The target is a periplasmic heavy metal sensor from an unclassified Mesorhizobium, possibly a single domain of the protein.

Target sequence: MSPERFEAARAGRAELARLIAQDPLDRTAVEAQLSAVRTADIALRTRLEKAVIDFAQTLTQAERQILVEGLRGRGAMLRRLNSGNN

Starting binder sequence: PLSPSEEELERRREERKRRGLRQVQRIVDAVREILRRHEEAIANGDDTPEAREARRKVKAAARELFAALGETAADIPSS

Predicted complex (target, then binder):
Amino acid sequence: MSPERFEAARAGRAELARLIAQDPLDRTAVEAQLSAVRTADIALRTRLEKAVIDFAQTLTQAERQILVEGLRGRGAMLRRLNSGNN
Amino acid sequence: PLSPSEEELERRREERKRRGLRQVQRIVDAVREILRRHEEAIANGDDTPEAREARRKVKAAARELFAALGETAADIPSS
Repeated sequence: MSPERFEAARAGRAELARLIAQDPLDRTAVEAQLSAVRTADIALRTRLEKAVIDFAQTLTQAERQILVEGLRGRGAMLRRLNSGNN
Repeated sequence: PLSPSEEELERRREERKRRGLRQVQRIVDAVREILRRHEEAIANGDDTPEAREARRKVKAAARELFAALGETAADIPSS
């Protein structure tokens, strides 16, 4: 199994760990990397949530019930979407 | 420095990924069922301007949702 399937998420964390381990510690670089990882994750989550809401707005109430069944555990679904990795 | 077995860590990671893929699949299936109902209603019933407009809106929004799901699923490994 190729380790590259986790490369995107692991690369962001690995780069952060690498920067933290440097001597001397480059605080600015660490803060920038943390911000970039957080911003990218928030942007992905926001885009998905907006797309779900925009789709739901085109539906009848009966169709929204079908959508809700696909979402199953709506509160948990929204939290899982924003945590992606738990 | 890896005290726990790599197999245990990979099992936990794989389980989280399978859950994510199952969730995406359930959403995709629900969207496809809604789309199917729109096509069927037009084919079997009233092909009205209102029904065509509703289908158009639902299809366009579904396309955007599939695109967003694809971006999220790209971070989920194949199973």

All structures and outcomes here are computed predictions about the interface, not laboratory measurements.

## Step 1: E14K and V58F

With E14K and V58F in the binder, predicted affinity falls. Position 14, on the first helix, has no steady target contact either way. V58, on the second helix, packs against the target's F55, T58 and L59, whereas phenylalanine keeps F55 and L59 but loses T58. The ring may be too bulky here, though the two substitutions are not tested apart. The starting binder remains the best design so far.

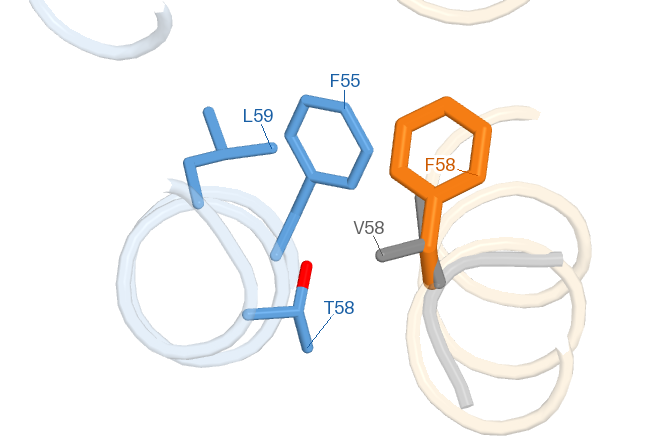
V58F near target F55, T58 and L59, with the old binder laid onto the new pose; in close-ups the old side chain is gray, the new one orange and target residues blue. Dashes in these pictures mark polar contacts in a single prediction; the description keeps to bonds found in a majority of the models.

## Step 2: E64R and L65G

E64R and L65G together lower predicted affinity sharply. On the second helix, E64 only grazes the target's A51, but L65 sits against the hydrophobic A51, V52 and F55. The variant cannot be placed reliably on the target and is dropped. Glycine is the likelier cause, since it removes that packing side chain and tends to destabilize helices.

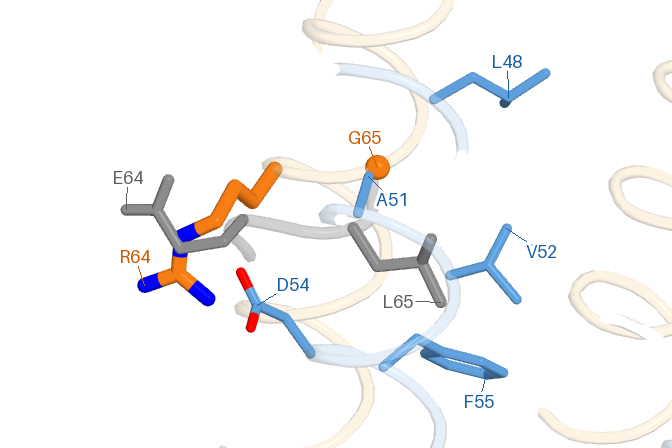
L65G and E64R with target L48, A51, V52, D54 and F55.

## Step 3: R13F and L65A

The pair R13F and L65A is expected to hurt. Binder position 13 makes no steady contact before or after. Alanine at 65 still touches the target's A51 but no longer reaches V52 or F55, and the binder shifts. Because alanine suits a helix, this suggests that the leucine's bulk matters in itself. Neither substitution is kept.

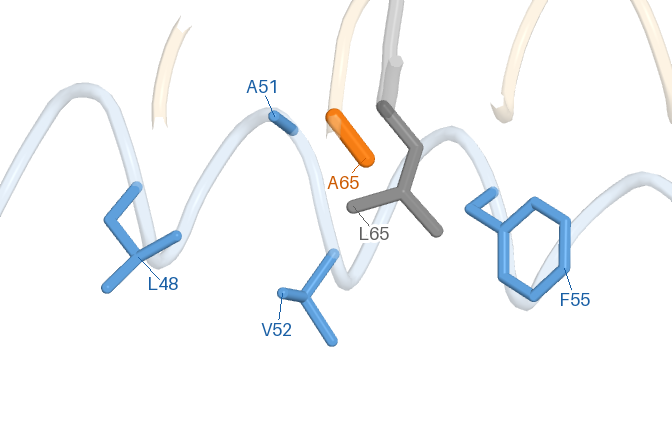
L65A with target L48, A51, V52 and F55.

## Step 4: I27H and V31Y

Predicted affinity is far lower with I27H and V31Y. These binder positions lie a turn apart on the first helix, where I27 rests on the target's L71 and V31 on its F55. Polar rings may fit these hydrophobic sites poorly, but the variant has no dependable pose from which to assign blame. It is set aside.

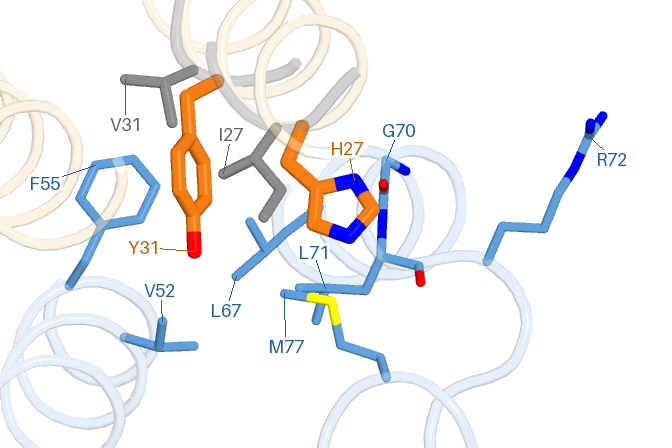
I27H and V31Y, laid onto the earlier design's pose, with target V52, F55, L67, G70, L71, R72 and M77.

## Step 5: R16E and V31P

R16E and V31P bring a large decrease in predicted affinity. Binder position 16 stays clear of the target, while P31 keeps the valine's contact with target F55 and adds L67, so the contacts do not explain the result. Proline lacks the backbone hydrogen a helix needs and plausibly distorts this one. The starting binder stands.

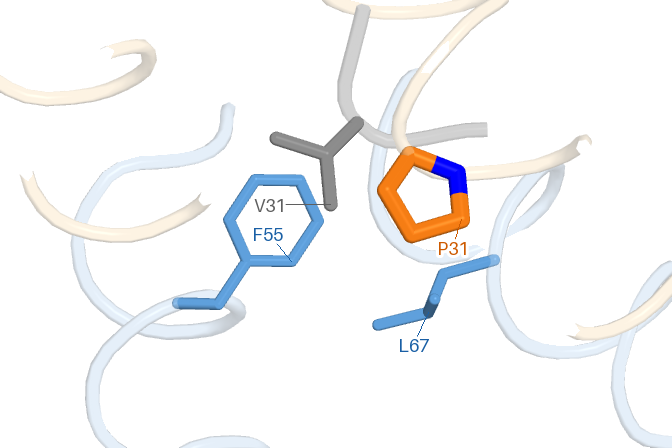
V31P with target F55 and L67.

## Step 6: E7R and R26S

Predicted affinity rises with E7R and R26S. Binder position 7 has no steady contact in either form. R26, on the first helix, only brushes the target's G70 and R72; serine hydrogen bonds to the backbone of G70, R74 and G75 and packs on G73. The binder's D29 also gains packing on target G75 and R79, with a salt bridge to the latter.

A small polar residue probably lets the helix approach this glycine-rich, arginine-bearing stretch more closely, although E7R may contribute. Both substitutions are carried forward in the best design so far.

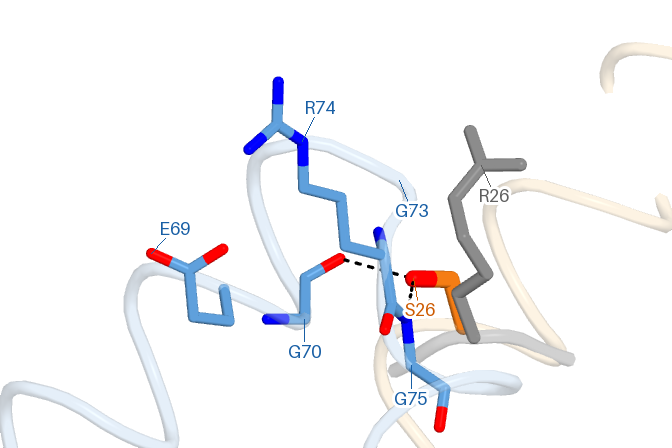
R26S with target E69, G70, G73, R74 and G75, the old binder laid onto the new pose.

## Step 7: E33L and P77A

E33L with P77A is expected to help. On the first helix, E33 touches only the target's I66, whereas leucine also reaches L81 and N82, and the binder's R36 gains a hydrogen bond to the N82 backbone. A nonpolar side chain plausibly suits the space between I66 and L81 better than a carboxylate. Position 77 has no steady contact, but removing its proline may steady the end of the second helix. Both join the best design so far.

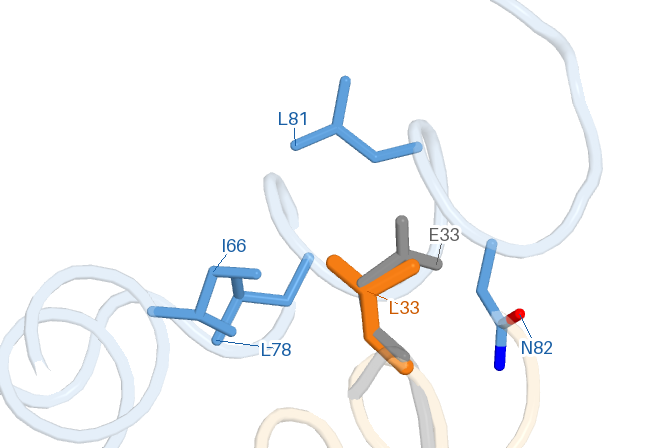
E33L with target I66, L78, L81 and N82.

## Step 8: S26Y and E71L

With S26Y and E71L, predicted affinity decreases. Tyrosine packs on the target's G70, G73 and G75 but lacks serine's backbone hydrogen bonds, and the binder's D29 loses its hold on G75 and R79. On the second helix, E71 forms salt bridges with target R5 and R47 and touches M1, while leucine makes no steady contact. Either loss of polar interactions could be responsible, and neither substitution is kept.

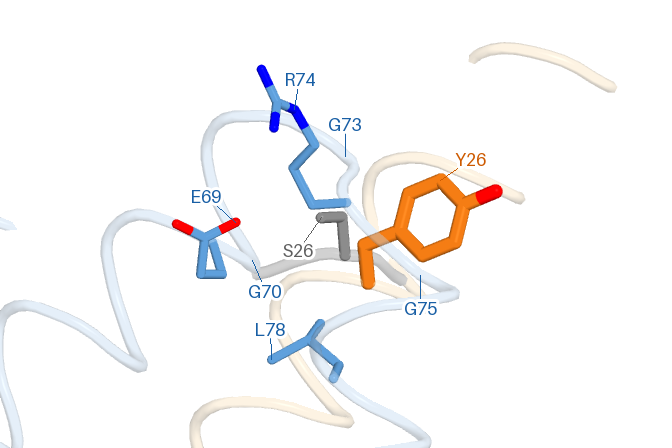
S26Y with target E69, G70, G73, R74, G75 and L78.

## Step 9: H38R and V58T

H38R and V58T leave predicted affinity about the same. Binder H38 hydrogen bonds to the target's E63; arginine makes a salt bridge there and also bonds to the backbone of target T58. The binder's new threonine keeps F55 and trades packing on target T58 and L59 for hydrogen bonds to T58. Being valine's size, it may fit while offsetting lost packing with polar contacts. The best design so far is unchanged.

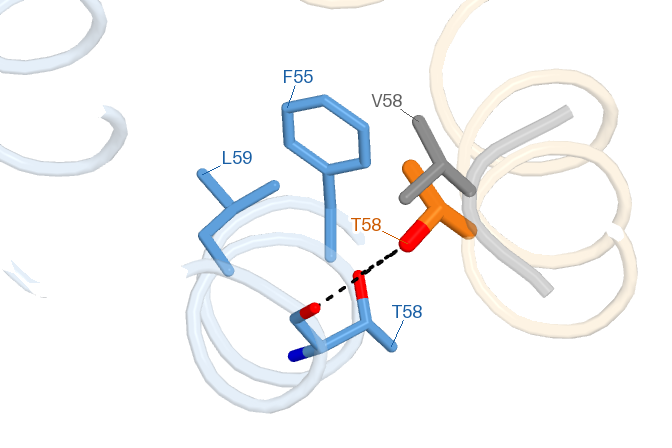
Binder V58T with target F55, T58 and L59.

## Step 10: A61R and L69W

Predicted affinity is lower with A61R and L69W, both on the second helix. Arginine extends alanine's contact with target F55 to D54 and T58. Tryptophan keeps leucine's packing on target L48, adds V52 and hydrogen bonds to the L48 backbone. However, the binder's A68 comes away from L48 and its A74 from F6. The larger side chains may disturb how the helix lies, and the pair is dropped.

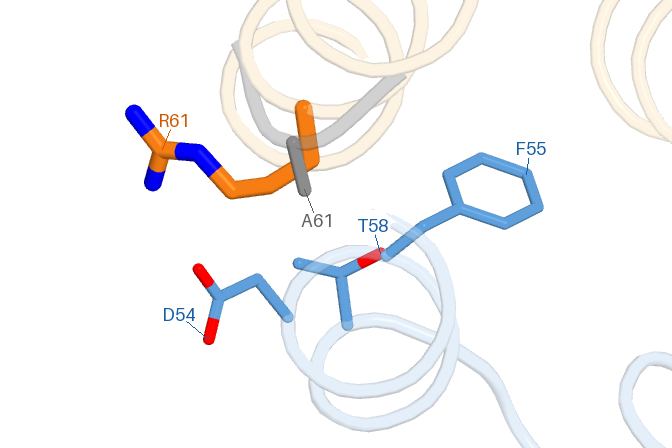
A61R with target D54, F55 and T58.

## Step 11: A30E and R37I

A30E and R37I are expected to hurt. On the first helix, A30 touches only the target's I66; glutamate adds G70, G75, a hydrogen bond to the A76 backbone and a salt bridge with R79. Meanwhile the binder's D29 exchanges R79 for M77, and L33 loses L81. Isoleucine at 37 scarcely reaches I66, on which the arginine packs. The glutamate may displace useful contacts more than it adds to them. Neither is retained.

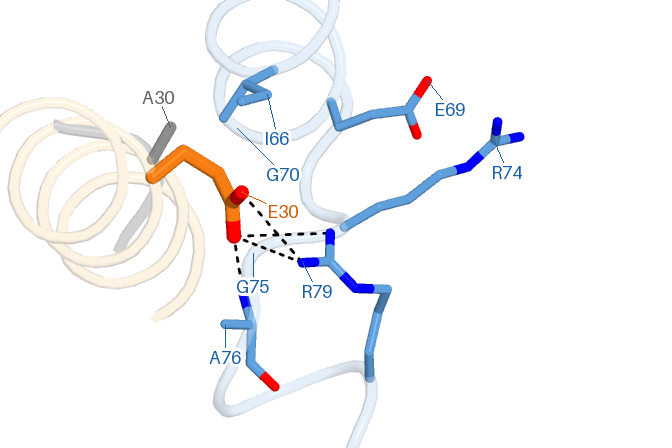
A30E with target I66, E69, G70, R74, G75, A76 and R79.

## Step 12: L33T and S79Q

Predicted affinity holds roughly steady with L33T and S79Q. Threonine keeps the target's I66 and N82 but loses L81, suggesting that this contact is dispensable. The binder's last residue only grazes target R13 in either form, while nearby D75 loses its salt bridge to R13 and packs on R5. The pair is not adopted.

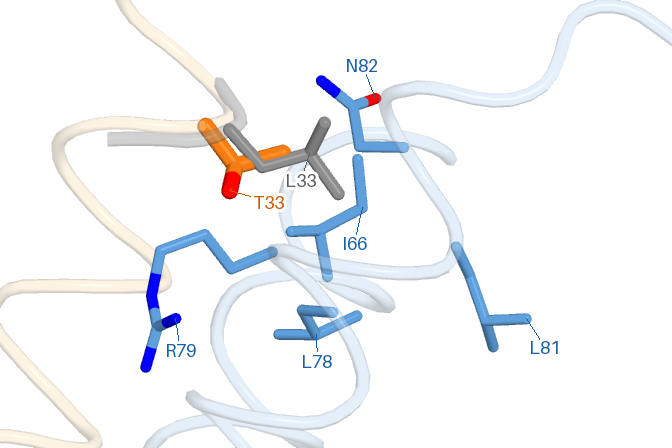
L33T with target I66, L78, R79, L81 and N82.

## Step 13: A74V and S78D

A74V and S78D make little difference to predicted affinity. At the end of the second helix, valine keeps alanine's contact with target F6 but loses M1. Aspartate replaces serine's hydrogen bond to target R13 with a salt bridge to R10. This looks like an even exchange on a basic surface, and the best design so far stays.

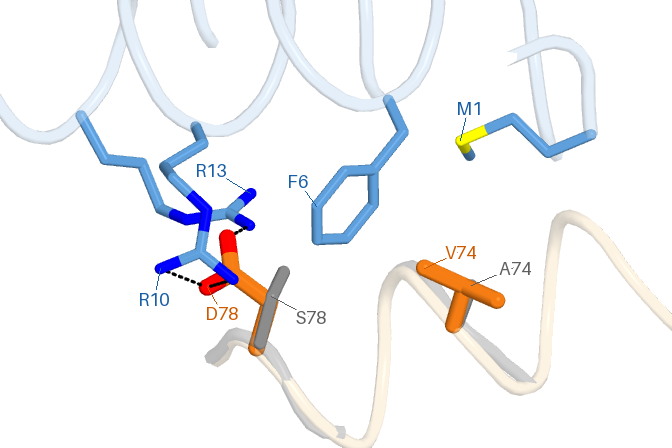
S78D and A74V with target M1, F6, R10 and R13.

## Step 14: I27K and A30K

Predicted affinity falls steeply with I27K and A30K. The original binder residues rest on the target's L71 and I66, and the variant finds no reliable placement. Lysines would put charge against those hydrophobic residues, close to the target's own arginines, which probably disfavors this interface. The variant is discarded.

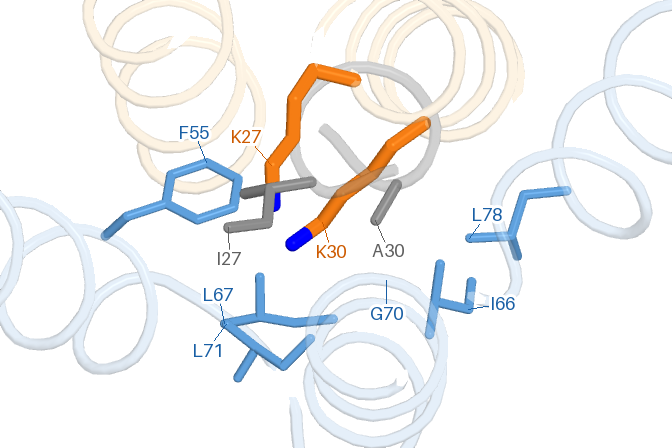
A30K and I27K, laid onto the earlier design's pose, with target F55, I66, L67, G70, L71 and L78.

## Step 15: R37V and A68V

With R37V and A68V, predicted affinity is essentially unchanged. Valine at 37 gives up the target's I66 and only brushes E63. Valine at 68 keeps target L48 and adds R47, while the binder's T72 loses L48. That shortening residue 37 is tolerated here points toward A30E as the problem in step 11. Neither substitution is carried forward.

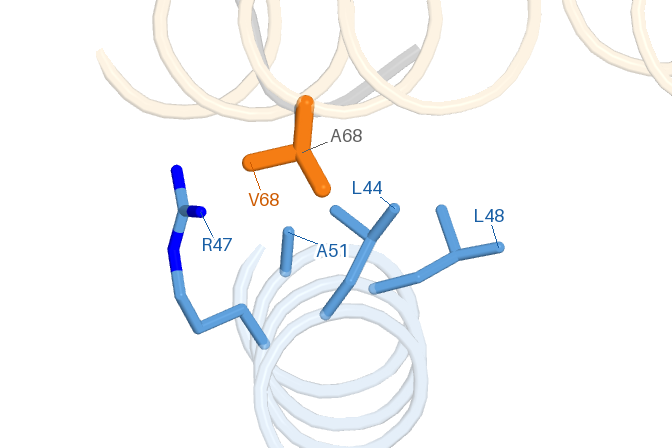
A68V with target L44, R47, L48 and A51.

## Step 16: V31I and A67I

V31I and A67I yield a similar predicted affinity. Isoleucine at 31 packs on target F55 as valine does, though the binder's V58 loses that ring. Position 67 goes from grazing target M1 to no steady contact. A slightly larger aliphatic residue appears to fit at 31 without benefit, so the pair is left out.

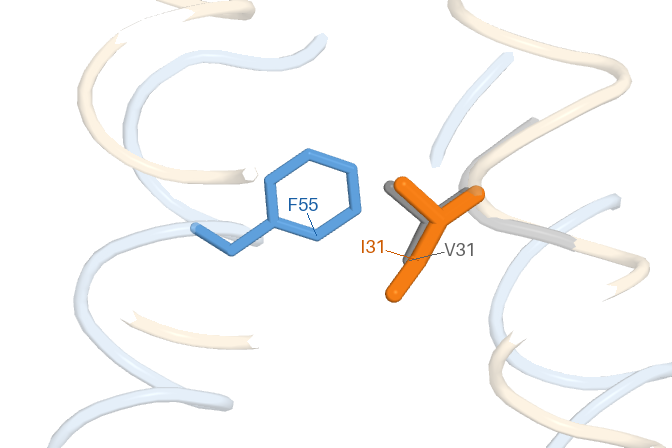
V31I with target F55.

## Step 17: L33Y and A68L

Predicted affinity barely moves with L33Y and A68L. Tyrosine adds the target's L78 to I66, L81 and N82, and leucine at 68 adds R47 to L48. In exchange, the binder's A30 and R37 lose I66, and R36 loses a hydrogen bond to N82. Gains and losses may cancel, and the best design so far stands.

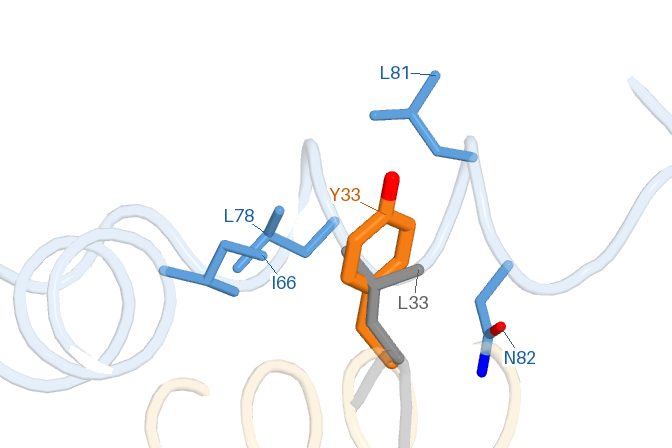
L33Y with target I66, L78, L81 and N82.

## Step 18: K57V and A67S

K57V and A67S are expected to have little effect. On the second helix, valine packs on target T58 just as lysine does, suggesting that the charge is unnecessary. Serine at 67, where alanine hardly touches the target, hydrogen bonds to target R47 without evident benefit. Neither is adopted.

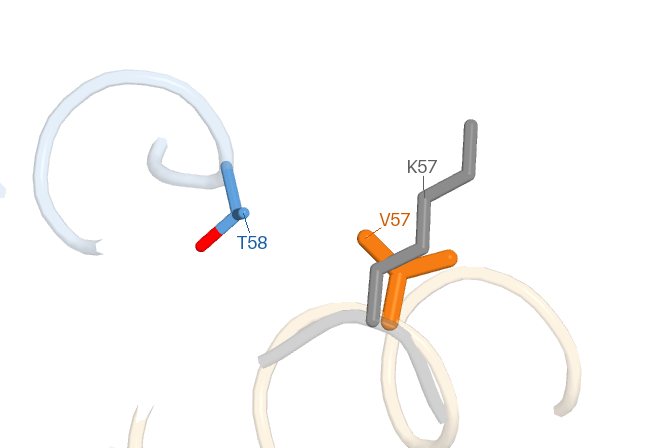
K57V with target T58.

## Step 19: V31I and R36G

Predicted affinity stays about level with V31I and R36G. Isoleucine again preserves the contact with target F55. Glycine loses all of R36's packing and hydrogen bonding with target N82, so these peripheral interactions seem to contribute little. The pair is not kept.

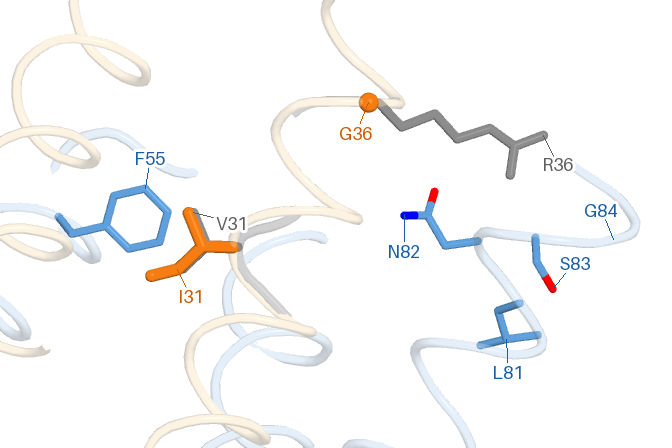
R36G and V31I with target F55, L81, N82, S83 and G84.

## What the predictions favor

The best design overall comes from step 7 and carries E7R, R26S, E33L and P77A. Its modelled interface is confident, and its predicted affinity is far higher than the starting binder's.

Final sequence: PLSPSERELERRREERKRRGLRQVQSIVDAVRLILRRHEEAIANGDDTPEAREARRKVKAAARELFAALGETAADIASS

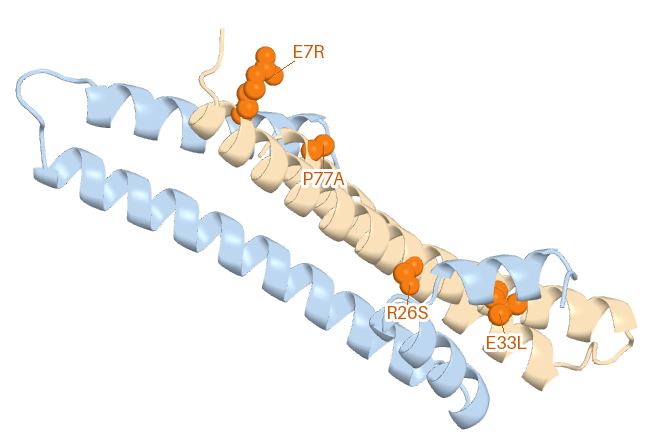
The final complex, with the target pale blue, the binder pale orange and side chains that differ from the start as orange spheres.

The predictions favor two helices covering the target's hydrophobic surface, from L48 and V52 through F55 to I66 and L71. Binder I27, V31, I34, V58, L65 and L69 supply the aliphatic core, with small alanines at 30 and 61. I34 is never varied, and because all substitutions come in pairs, individual preferences remain inferences.

Around that core, the favored design has serine at 26 against the target's G70 to G75 backbone, D29 facing target R79, and E71 facing target R5 and R47. An uncharged residue suits binder position 33, where leucine, threonine and tyrosine appear comparable. Binder positions 36, 37, 57, 67, 68, 74 and 78 tolerate the changes tried, and arginine can replace H38 opposite target E63.

The predictions argue against shrinking L65, placing proline at 31, putting charge at 27 or 30, and adding bulk at 26, 58, 61 or 69. Extra contacts from a larger side chain are not expected to help when its neighbors lose theirs.